The target was a tetrapod protein annotated as zinc finger CCCH domain-containing protein 7A-like isoform X1, possibly a single domain of it. Its binding site was mostly helical, combining charged residues such as R44, D52, R55 and K90 with the less polar Y54, W59 and I101.

Target sequence: MSSVSEERRKRQQSIKEGLQFIQSPLSYPGTQEQYAVYLRALVRNLFNEGNDVYRECDWNSSISQYTEALNIADYAKSEEILIHKEIIEKLLINRIACYSIMVSF

The binder was a nanobody that approached this surface mainly through its CDR3 loop.

Starting sequence: EVQLVESGGGLVQPGGSLRLSCAASGVTLSDNTVGWFRQAPGKGREFVATHRRVKSSVRTNYADSVKGRFTISRDNAGNSVYLQMNSLRAEDTAVYYCLFLIFDDPDVVPGEYYWGQGTQVTVSS

Structure prediction before any mutation:
Amino acid sequence: MSSVSEERRKRQQSIKEGLQFIQSPLSYPGTQEQYAVYLRALVRNLFNEGNDVYRECDWNSSISQYTEALNIADYAKSEEILIHKEIIEKLLINRIACYSIMVSF
Amino acid sequence: EVQLVESGGGLVQPGGSLRLSCAASGVTLSDNTVGWFRQAPGKGREFVATHRRVKSSVRTNYADSVKGRFTISRDNAGNSVYLQMNSLRAEDTAVYYCLFLIFDDPDVVPGEYYWGQGTQVTVSS
Repeated sequence: MSSVSEERRKRQQSIKEGLQFIQSPLSYPGTQEQYAVYLRALVRNLFNEGNDVYRECDWNSSISQYTEALNIADYAKSEEILIHKEIIEKLLINRIACYSIMVSF
Repeated sequence: EVQLVESGGGLVQPGGSLRLSCAASGVTLSDNTVGWFRQAPGKGREFVATHRRVKSSVRTNYADSVKGRFTISRDNAGNSVYLQMNSLRAEDTAVYYCLFLIFDDPDVVPGEYYWGQGTQVTVSS
């Protein structure tokens, strides 16, 4: 029986909770700067999970993780919160890499 | 200059076993991901198995259709990866390809990747 590392399980749970919150009608209880930290962490967690899934050769799931991170970045922009360009560029590059390896046959 | 050469394919009866090998040259297997995919006639490429070593941990993943019957392994000294296929079925008939993923940066996927040329496995009475 293989197990997922505790750190990865915590990341996966954080992603689940973050996406559920964003989809809910609830207002973030902290300051805008705290919300920016929250959204940036969610994007980073999705990015890291996408990278792990890519390394497991599940490229369809990896595309989903990267796409969700990009959706959160677009949402953050509508809240006047900036996600750093560097991670957005990495998300786009890595998602393209998924498509490229899937058709490299 | 990087080459992956599969071998070990062939004709085998249902219930039989085969061991596929993928020998790498021009690159070191180290902490990279290695894997096997297969393609049956008229079908798309299908994931079979991956093997990834991260520090002291080994992580393997298998397609549900081969779980319990196939085992992926690697021999870093011989720069090779293997697929032990037991209890073979007609549905396992395909060209089997090894895949080698090279990662130098934890934030960037992929660094480089290479496919082998394939080895035919035929399971038939």

All structures and outcomes were computed, with predicted complexes standing in for binding measurements. Numbering runs sequentially along each chain, without an antibody scheme. Replaced residues belong to the nanobody, and the partners they touch belong to the target.

## Design 1

R52P, P110T and Y113L replaced a CDR2 arginine salt-bridged to target D52 and CDR3 residues resting against Y54, A97, I101 and S104. The design underperformed the start in silico. No reliable pose emerged; losing the salt bridge was one possible cause.

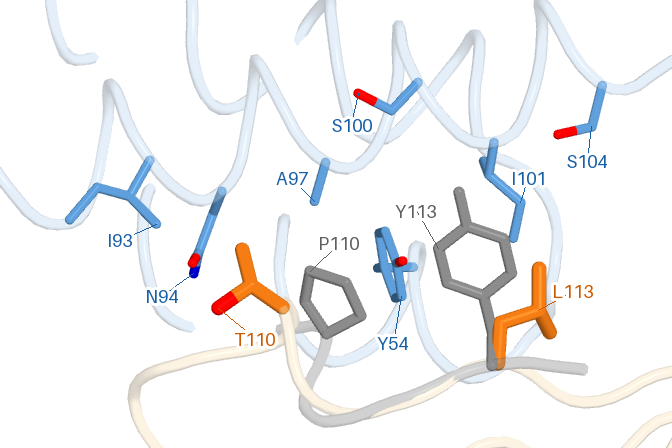
P110T and Y113L near target Y54, A97 and I101, with old side chains gray, new ones orange and target residues blue. The close-ups each come from a single predicted structure, whose polar contacts are dashed; only those that persist from model to model count as bonds in the text.

## Design 2

Y113S alone removed the ring lying against target I101 and S104. It outperformed the start in silico and became the running best. Serine only grazed I101, while binder R59 gained a salt bridge to target E56. The ring seemed dispensable, and its removal may have let the interface resettle.

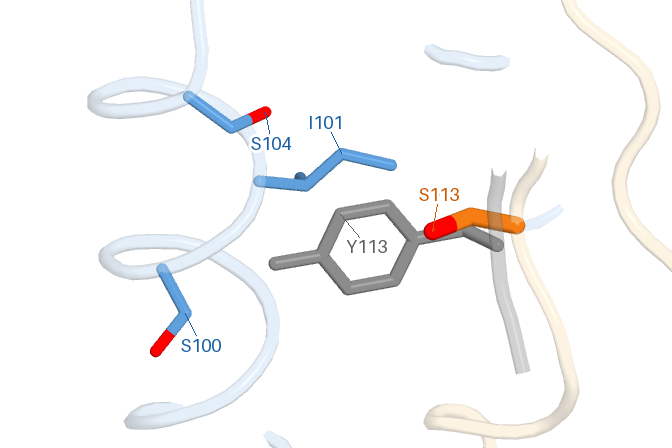
Y113S beside target I101 and S104.

## Design 3

D107E lengthened a CDR3 acid that paired with target K90, packed against F47 and hydrogen-bonded through backbone to N94. In silico it drew level with the running best and was not adopted. Glutamate kept these contacts and also reached R44, suggesting that either acid suited this basic patch.

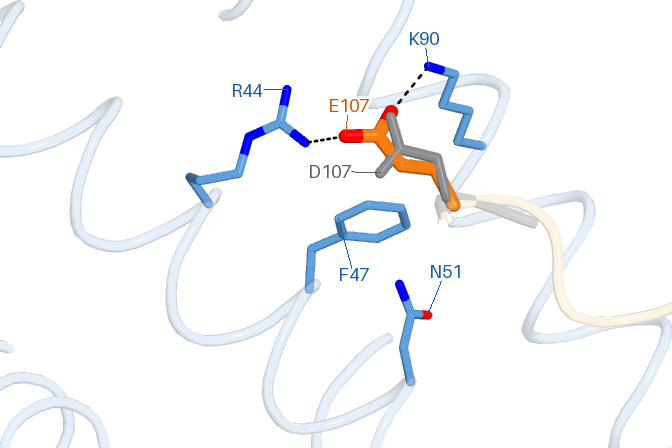
D107E among target R44, F47 and K90.

## Design 4

L101I and V109L altered two CDR3 residues. The leucine had skimmed target Y54, C57, W59 and I101; the valine nestled against N51, Y54 and N94, with a backbone hydrogen bond to N94. The pair underperformed badly in silico. The complex was not confidently modelled, perhaps because leucine crowded the valine's niche.

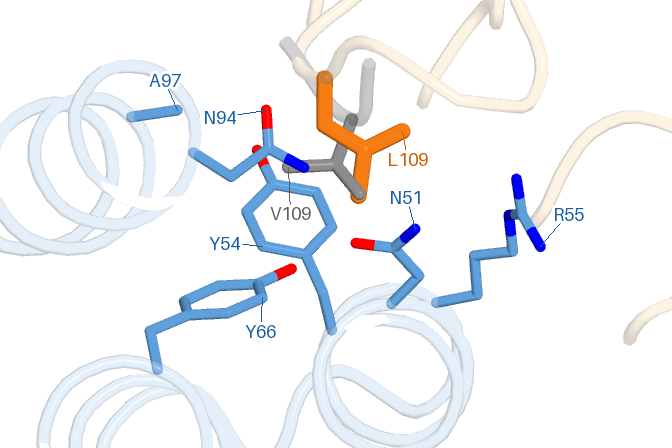
V109L near target N51, Y54 and N94.

## Design 5

T33R, P106Y and V109G changed that valine and two residues hydrogen-bonded through backbone to target R55, one in CDR1 and one in CDR3. In silico, the design fell far below the running best. It lacked a dependable pose. Glycine removed packing surface and arginine brought positive charge toward R55, either of which might have hurt.

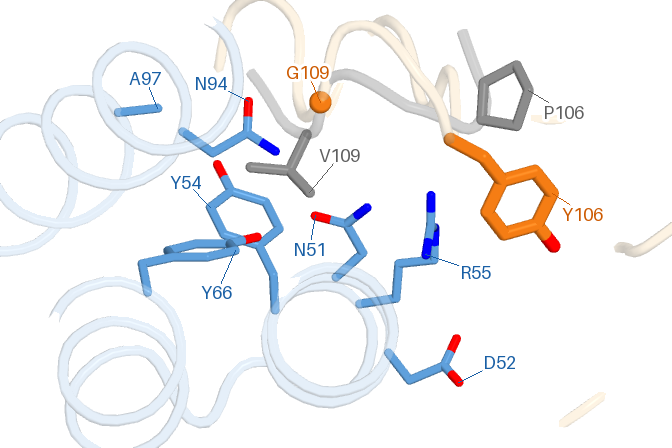
V109G and P106Y near target N51, Y54 and R55.

## Design 6

F103Y and V109W enlarged a CDR3 ring lying against target Y54 and R55, and the valine beside N94. Severe underperformance followed in silico. No arrangement could be trusted, and tryptophan was plausibly too bulky for the valine's space.

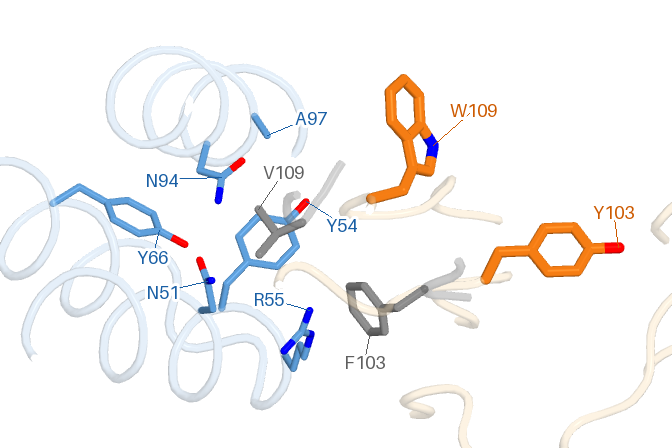
V109W and F103Y, overlaid on the earlier pose, near target Y54, R55 and N94.

## Design 7

L101M, F103W and S113Q replaced the loosely engaged leucine, the ring against target Y54 and R55, and the serine grazing I101. Together they outperformed the running best in silico and were carried forward. Methionine packed against Y54 and R55, tryptophan against R55 and glutamine against I101, while binder V108 gained a backbone hydrogen bond to R55. Fuller packing probably helped, though no replacement could be credited alone.

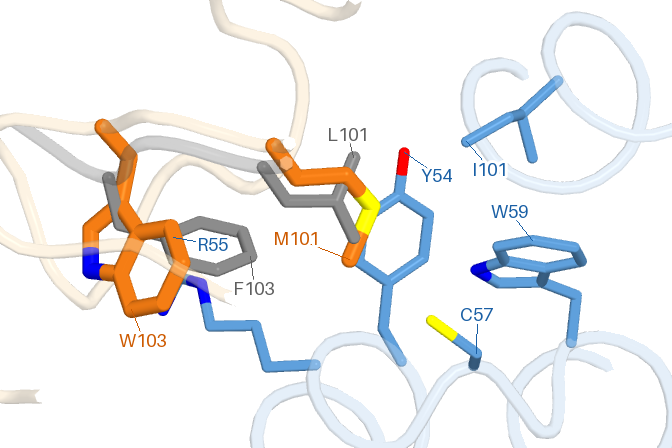
L101M and F103W near target Y54, R55 and W59.

## Design 8

R52Y, D107Q and V109T changed the arginine paired with target D52, the acid now bridging R44 and K90, and the valine against Y54. This combination underperformed in silico. The pose shifted, and tyrosine hydrogen-bonded to E56, but the salt bridges and several backbone hydrogen bonds to R55 vanished, probably outweighing that gain.

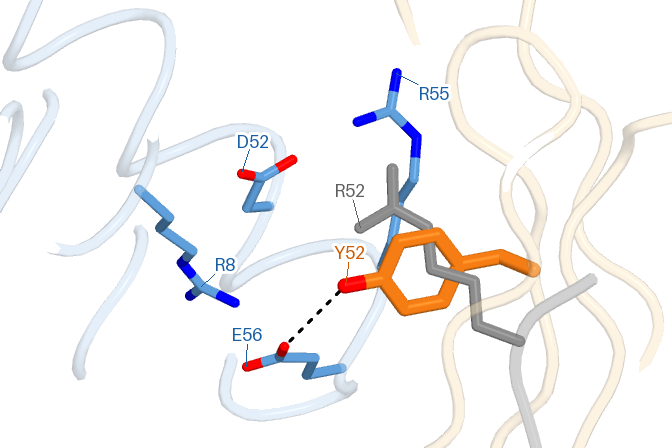
R52Y near target D52, R55 and E56.

## Design 9

R52K and D107H again altered the partners of target D52 and of R44 and K90. The result was marked underperformance in silico. No credible pose remained. Lysine preserved the positive charge, so losing the acid was a plausible but unisolated cause.

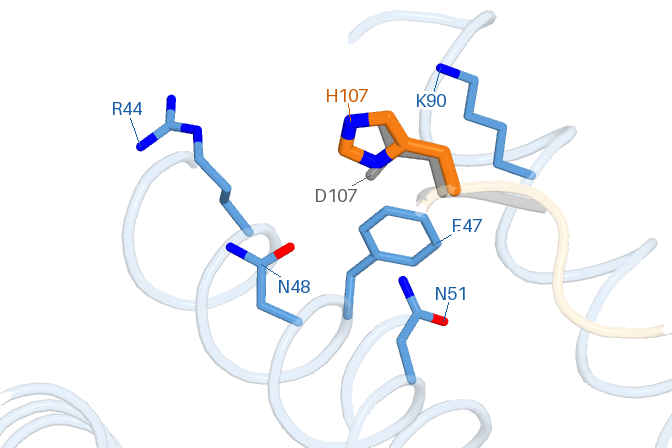
D107H near target R44, F47 and K90.

## Design 10

R59S removed a CDR2 arginine paired with target E56 but close to the like-charged R8, and P110G removed a proline resting on I93 and A97. The design outperformed the running best in silico and took its place. Serine made no lasting contact, and glycine only brushed Y54 and A97. Reduced repulsion or a freer loop may have compensated for the lost contacts.

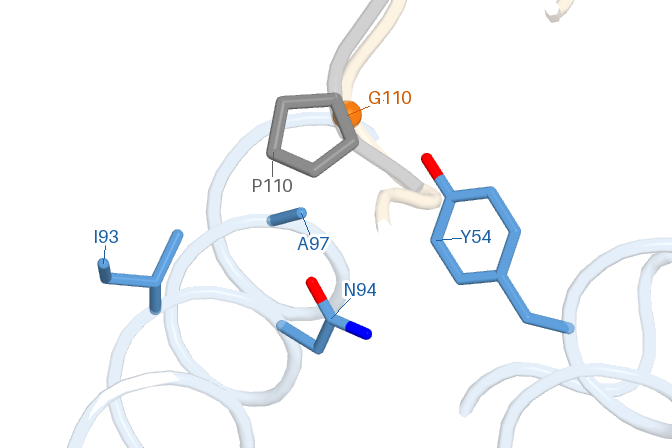
P110G near target Y54, I93 and A97.

## Design 11

L99M changed a CDR3 leucine packed against target W59 and I101, while D107E lengthened the acid between R44 and K90. In silico the pair underperformed. Glutamate kept both salt bridges, but methionine merely skimmed C57. Since D107E alone had been neutral, the lost leucine packing was the likelier cause.

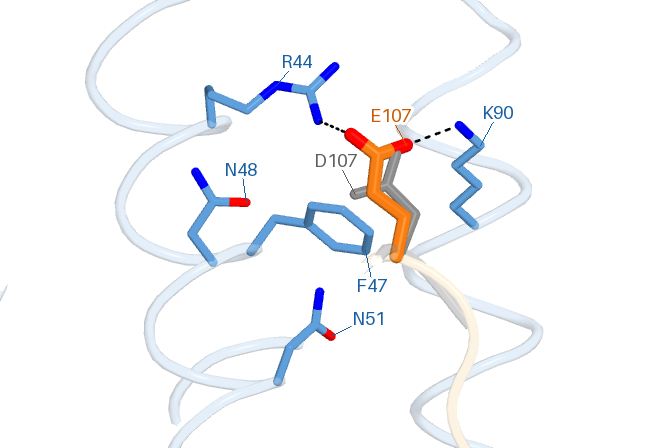
D107E beside target R44, F47 and K90.

## Design 12

S57N in CDR2 and D104P in CDR3 replaced residues without persistent target contacts. Outperforming in silico, this design became the running best. Asparagine hydrogen-bonded to target S2 and S5, and binder M101 traded packing on R55 for W59. Proline made no stable contact but may have stiffened the loop; the two contributions could not be separated.

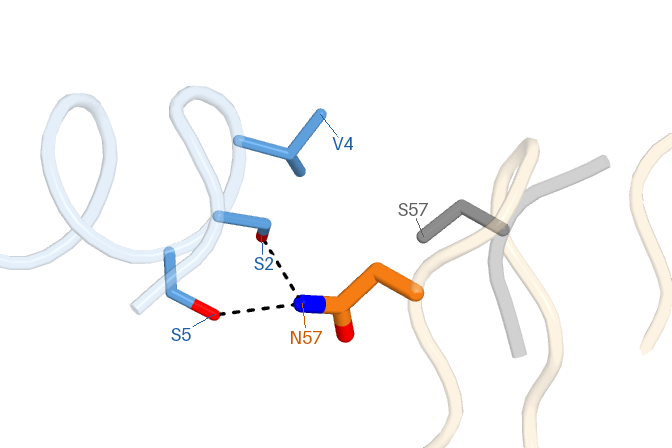
S57N beside target S2, V4 and S5.

## Design 13

V54I, V108H and G110S changed a CDR2 valine grazing target V4, the CDR3 valine backbone-bonded to R55, and the glycine near Y54 and A97. They underperformed heavily in silico. Isoleucine held no contact, serine added none, and position 108 lost its hydrogen bond, possibly reflecting a disturbed loop.

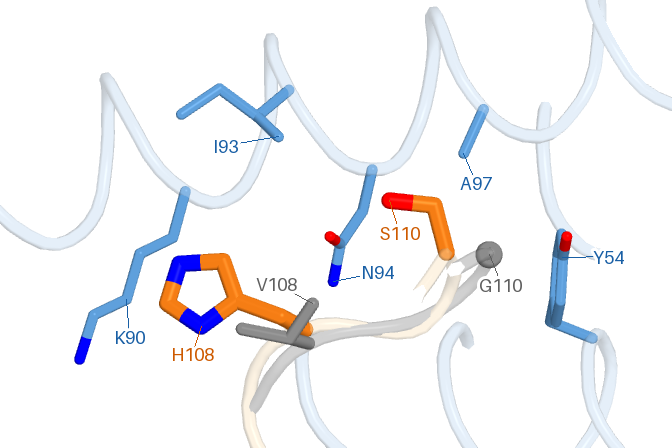
V108H and G110S near target Y54, N94 and A97.

## Design 14

T50F and V109F put rings in place of a CDR2 threonine against target C57 and the valine against N51, Y54 and N94. The design trailed far behind the running best in silico. Its placement was uncertain, consistent with crowding at either position.

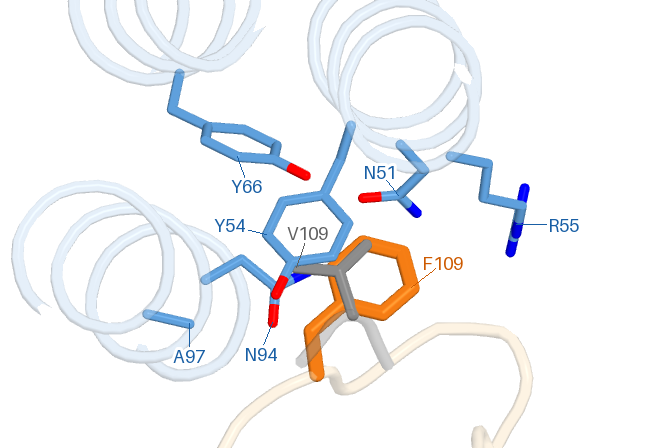
V109F near target N51, Y54 and N94.

## Design 15

V54A, P106F and D107Y replaced the valine near target V4, the proline backbone-bonded to N51 and R55, and the acid bridging R44 and K90. In silico, underperformance was again large. No convincing complex formed, perhaps because the loop lost both its charge and a shaping proline.

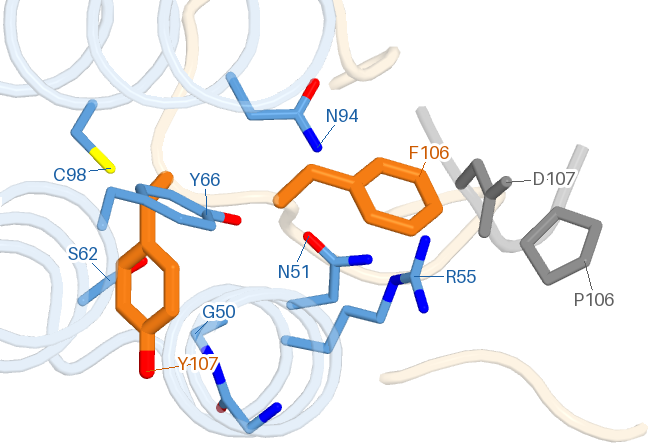
D107Y and P106F, overlaid on the earlier pose, near target N51, R55 and N94.

## Design 16

W103P and V109I removed the ring against target R55 and extended the valine beside N94. The pair greatly underperformed in silico. Without a reliable pose, lost ring packing, a constrained backbone and crowding all remained possible explanations.

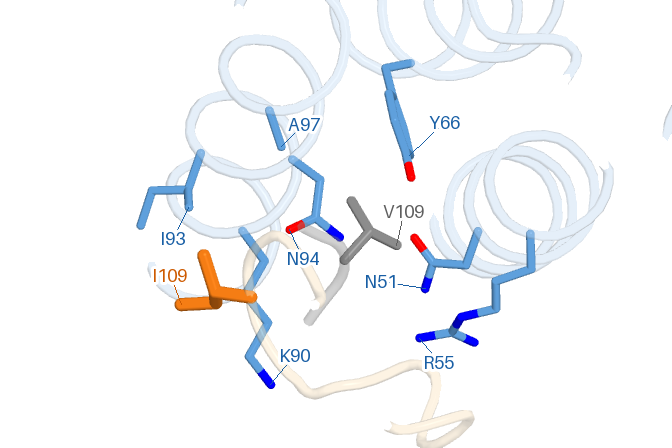
V109I, overlaid on the earlier pose, near target N51, R55 and N94.

## Design 17

N57L and G110D replaced the asparagine bonded to target S2 and S5 and the glycine near A97. This design underperformed by a wide margin in silico. Leucine packed against V4 and aspartate against A97, but the hydrogen bonds disappeared and binder M101 left Y54 and W59. The new packing apparently repaid little of this.

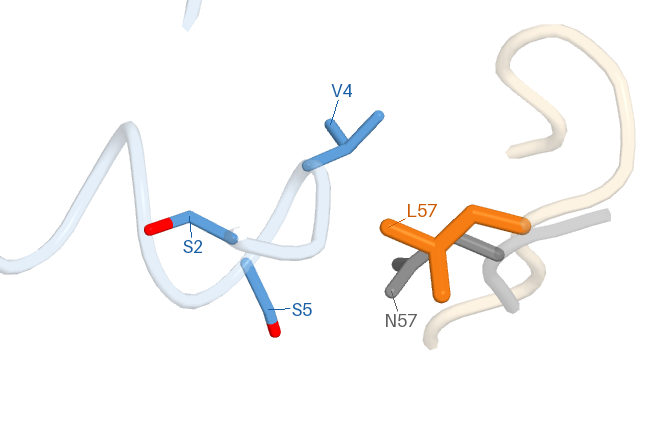
N57L beside target S2, V4 and S5.

## Design 18

D107F, V109T and G110V changed the acid between target R44 and K90, the valine against Y54, and the adjacent glycine. In silico they fell well short of the running best. The new valine packed against Y54, N94 and A97, but phenylalanine found no stable partner and threonine lost the backbone bond to N94. Losing the salt bridges probably contributed.

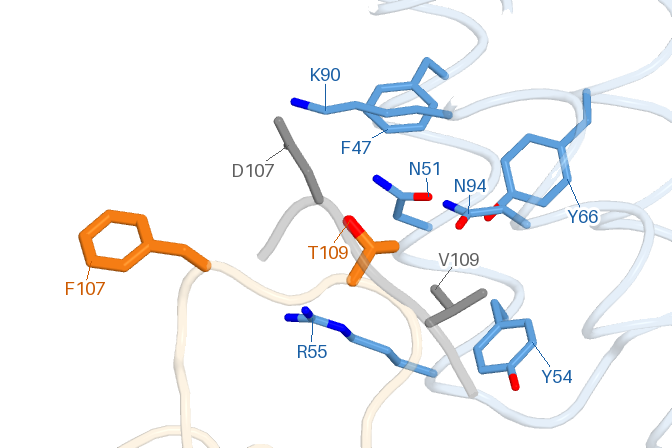
V109T and D107F near target F47, K90 and N94.

## Design 19

T33S, N57D and V109T altered the threonine bonded to the backbone of target R55, the asparagine bonded to S2 and S5, and the valine against N51, Y54 and N94. The design underperformed sharply in silico. Serine and threonine preserved the earlier contacts, whereas aspartate only brushed V4 and R8. The lost hydrogen bonds may have mattered, though contacts alone hardly explained so large a drop.

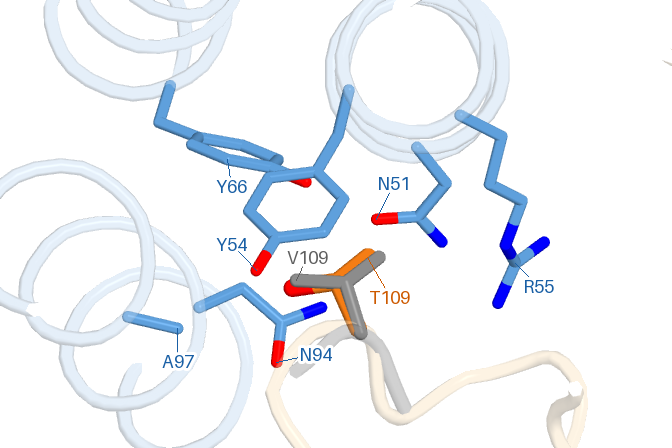
V109T near target N51, Y54 and N94.

## What the predictions favored

Design 12 was the best overall, far outperforming the start in silico with a confidently modelled interface. It carried S57N, R59S, L101M, F103W, D104P, P110G and Y113Q.

Final sequence: EVQLVESGGGLVQPGGSLRLSCAASGVTLSDNTVGWFRQAPGKGREFVATHRRVKSNVSTNYADSVKGRFTISRDNAGNSVYLQMNSLRAEDTAVYYCLFMIWPDPDVVGGEQYWGQGTQVTVSS

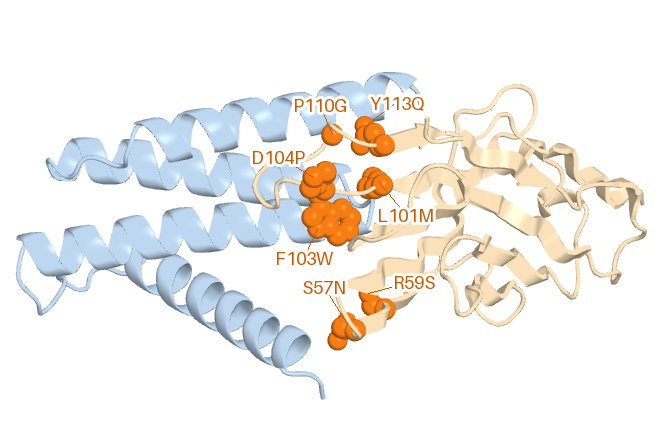
The final complex, with the target pale blue, the binder pale orange and side chains differing from the start as orange spheres.

The predictions favored a CDR3 with an acid at 107 between target R44 and K90, and a compact valine at 109 against N51, Y54 and N94. Binder T33, P106 and V108 held target R55 through hydrogen bonds involving backbone. Hydrophobic L99, M101 and W103 covered target W59, Y54 and R55, while framework F37 and W115 extended the packing to F105. In CDR2, the favored residues were arginine at 52, pairing with target D52 and E56, and asparagine at 57, bonding to S2 and S5. Glycine at 110, serine at 59 and a polar, non-aromatic residue at 113 completed the pattern.

The predictions argued against removing the charge at 107, replacing V109, or adding a side chain to G110. Every such design underperformed, although each carried other replacements, so these cautions remained inferences.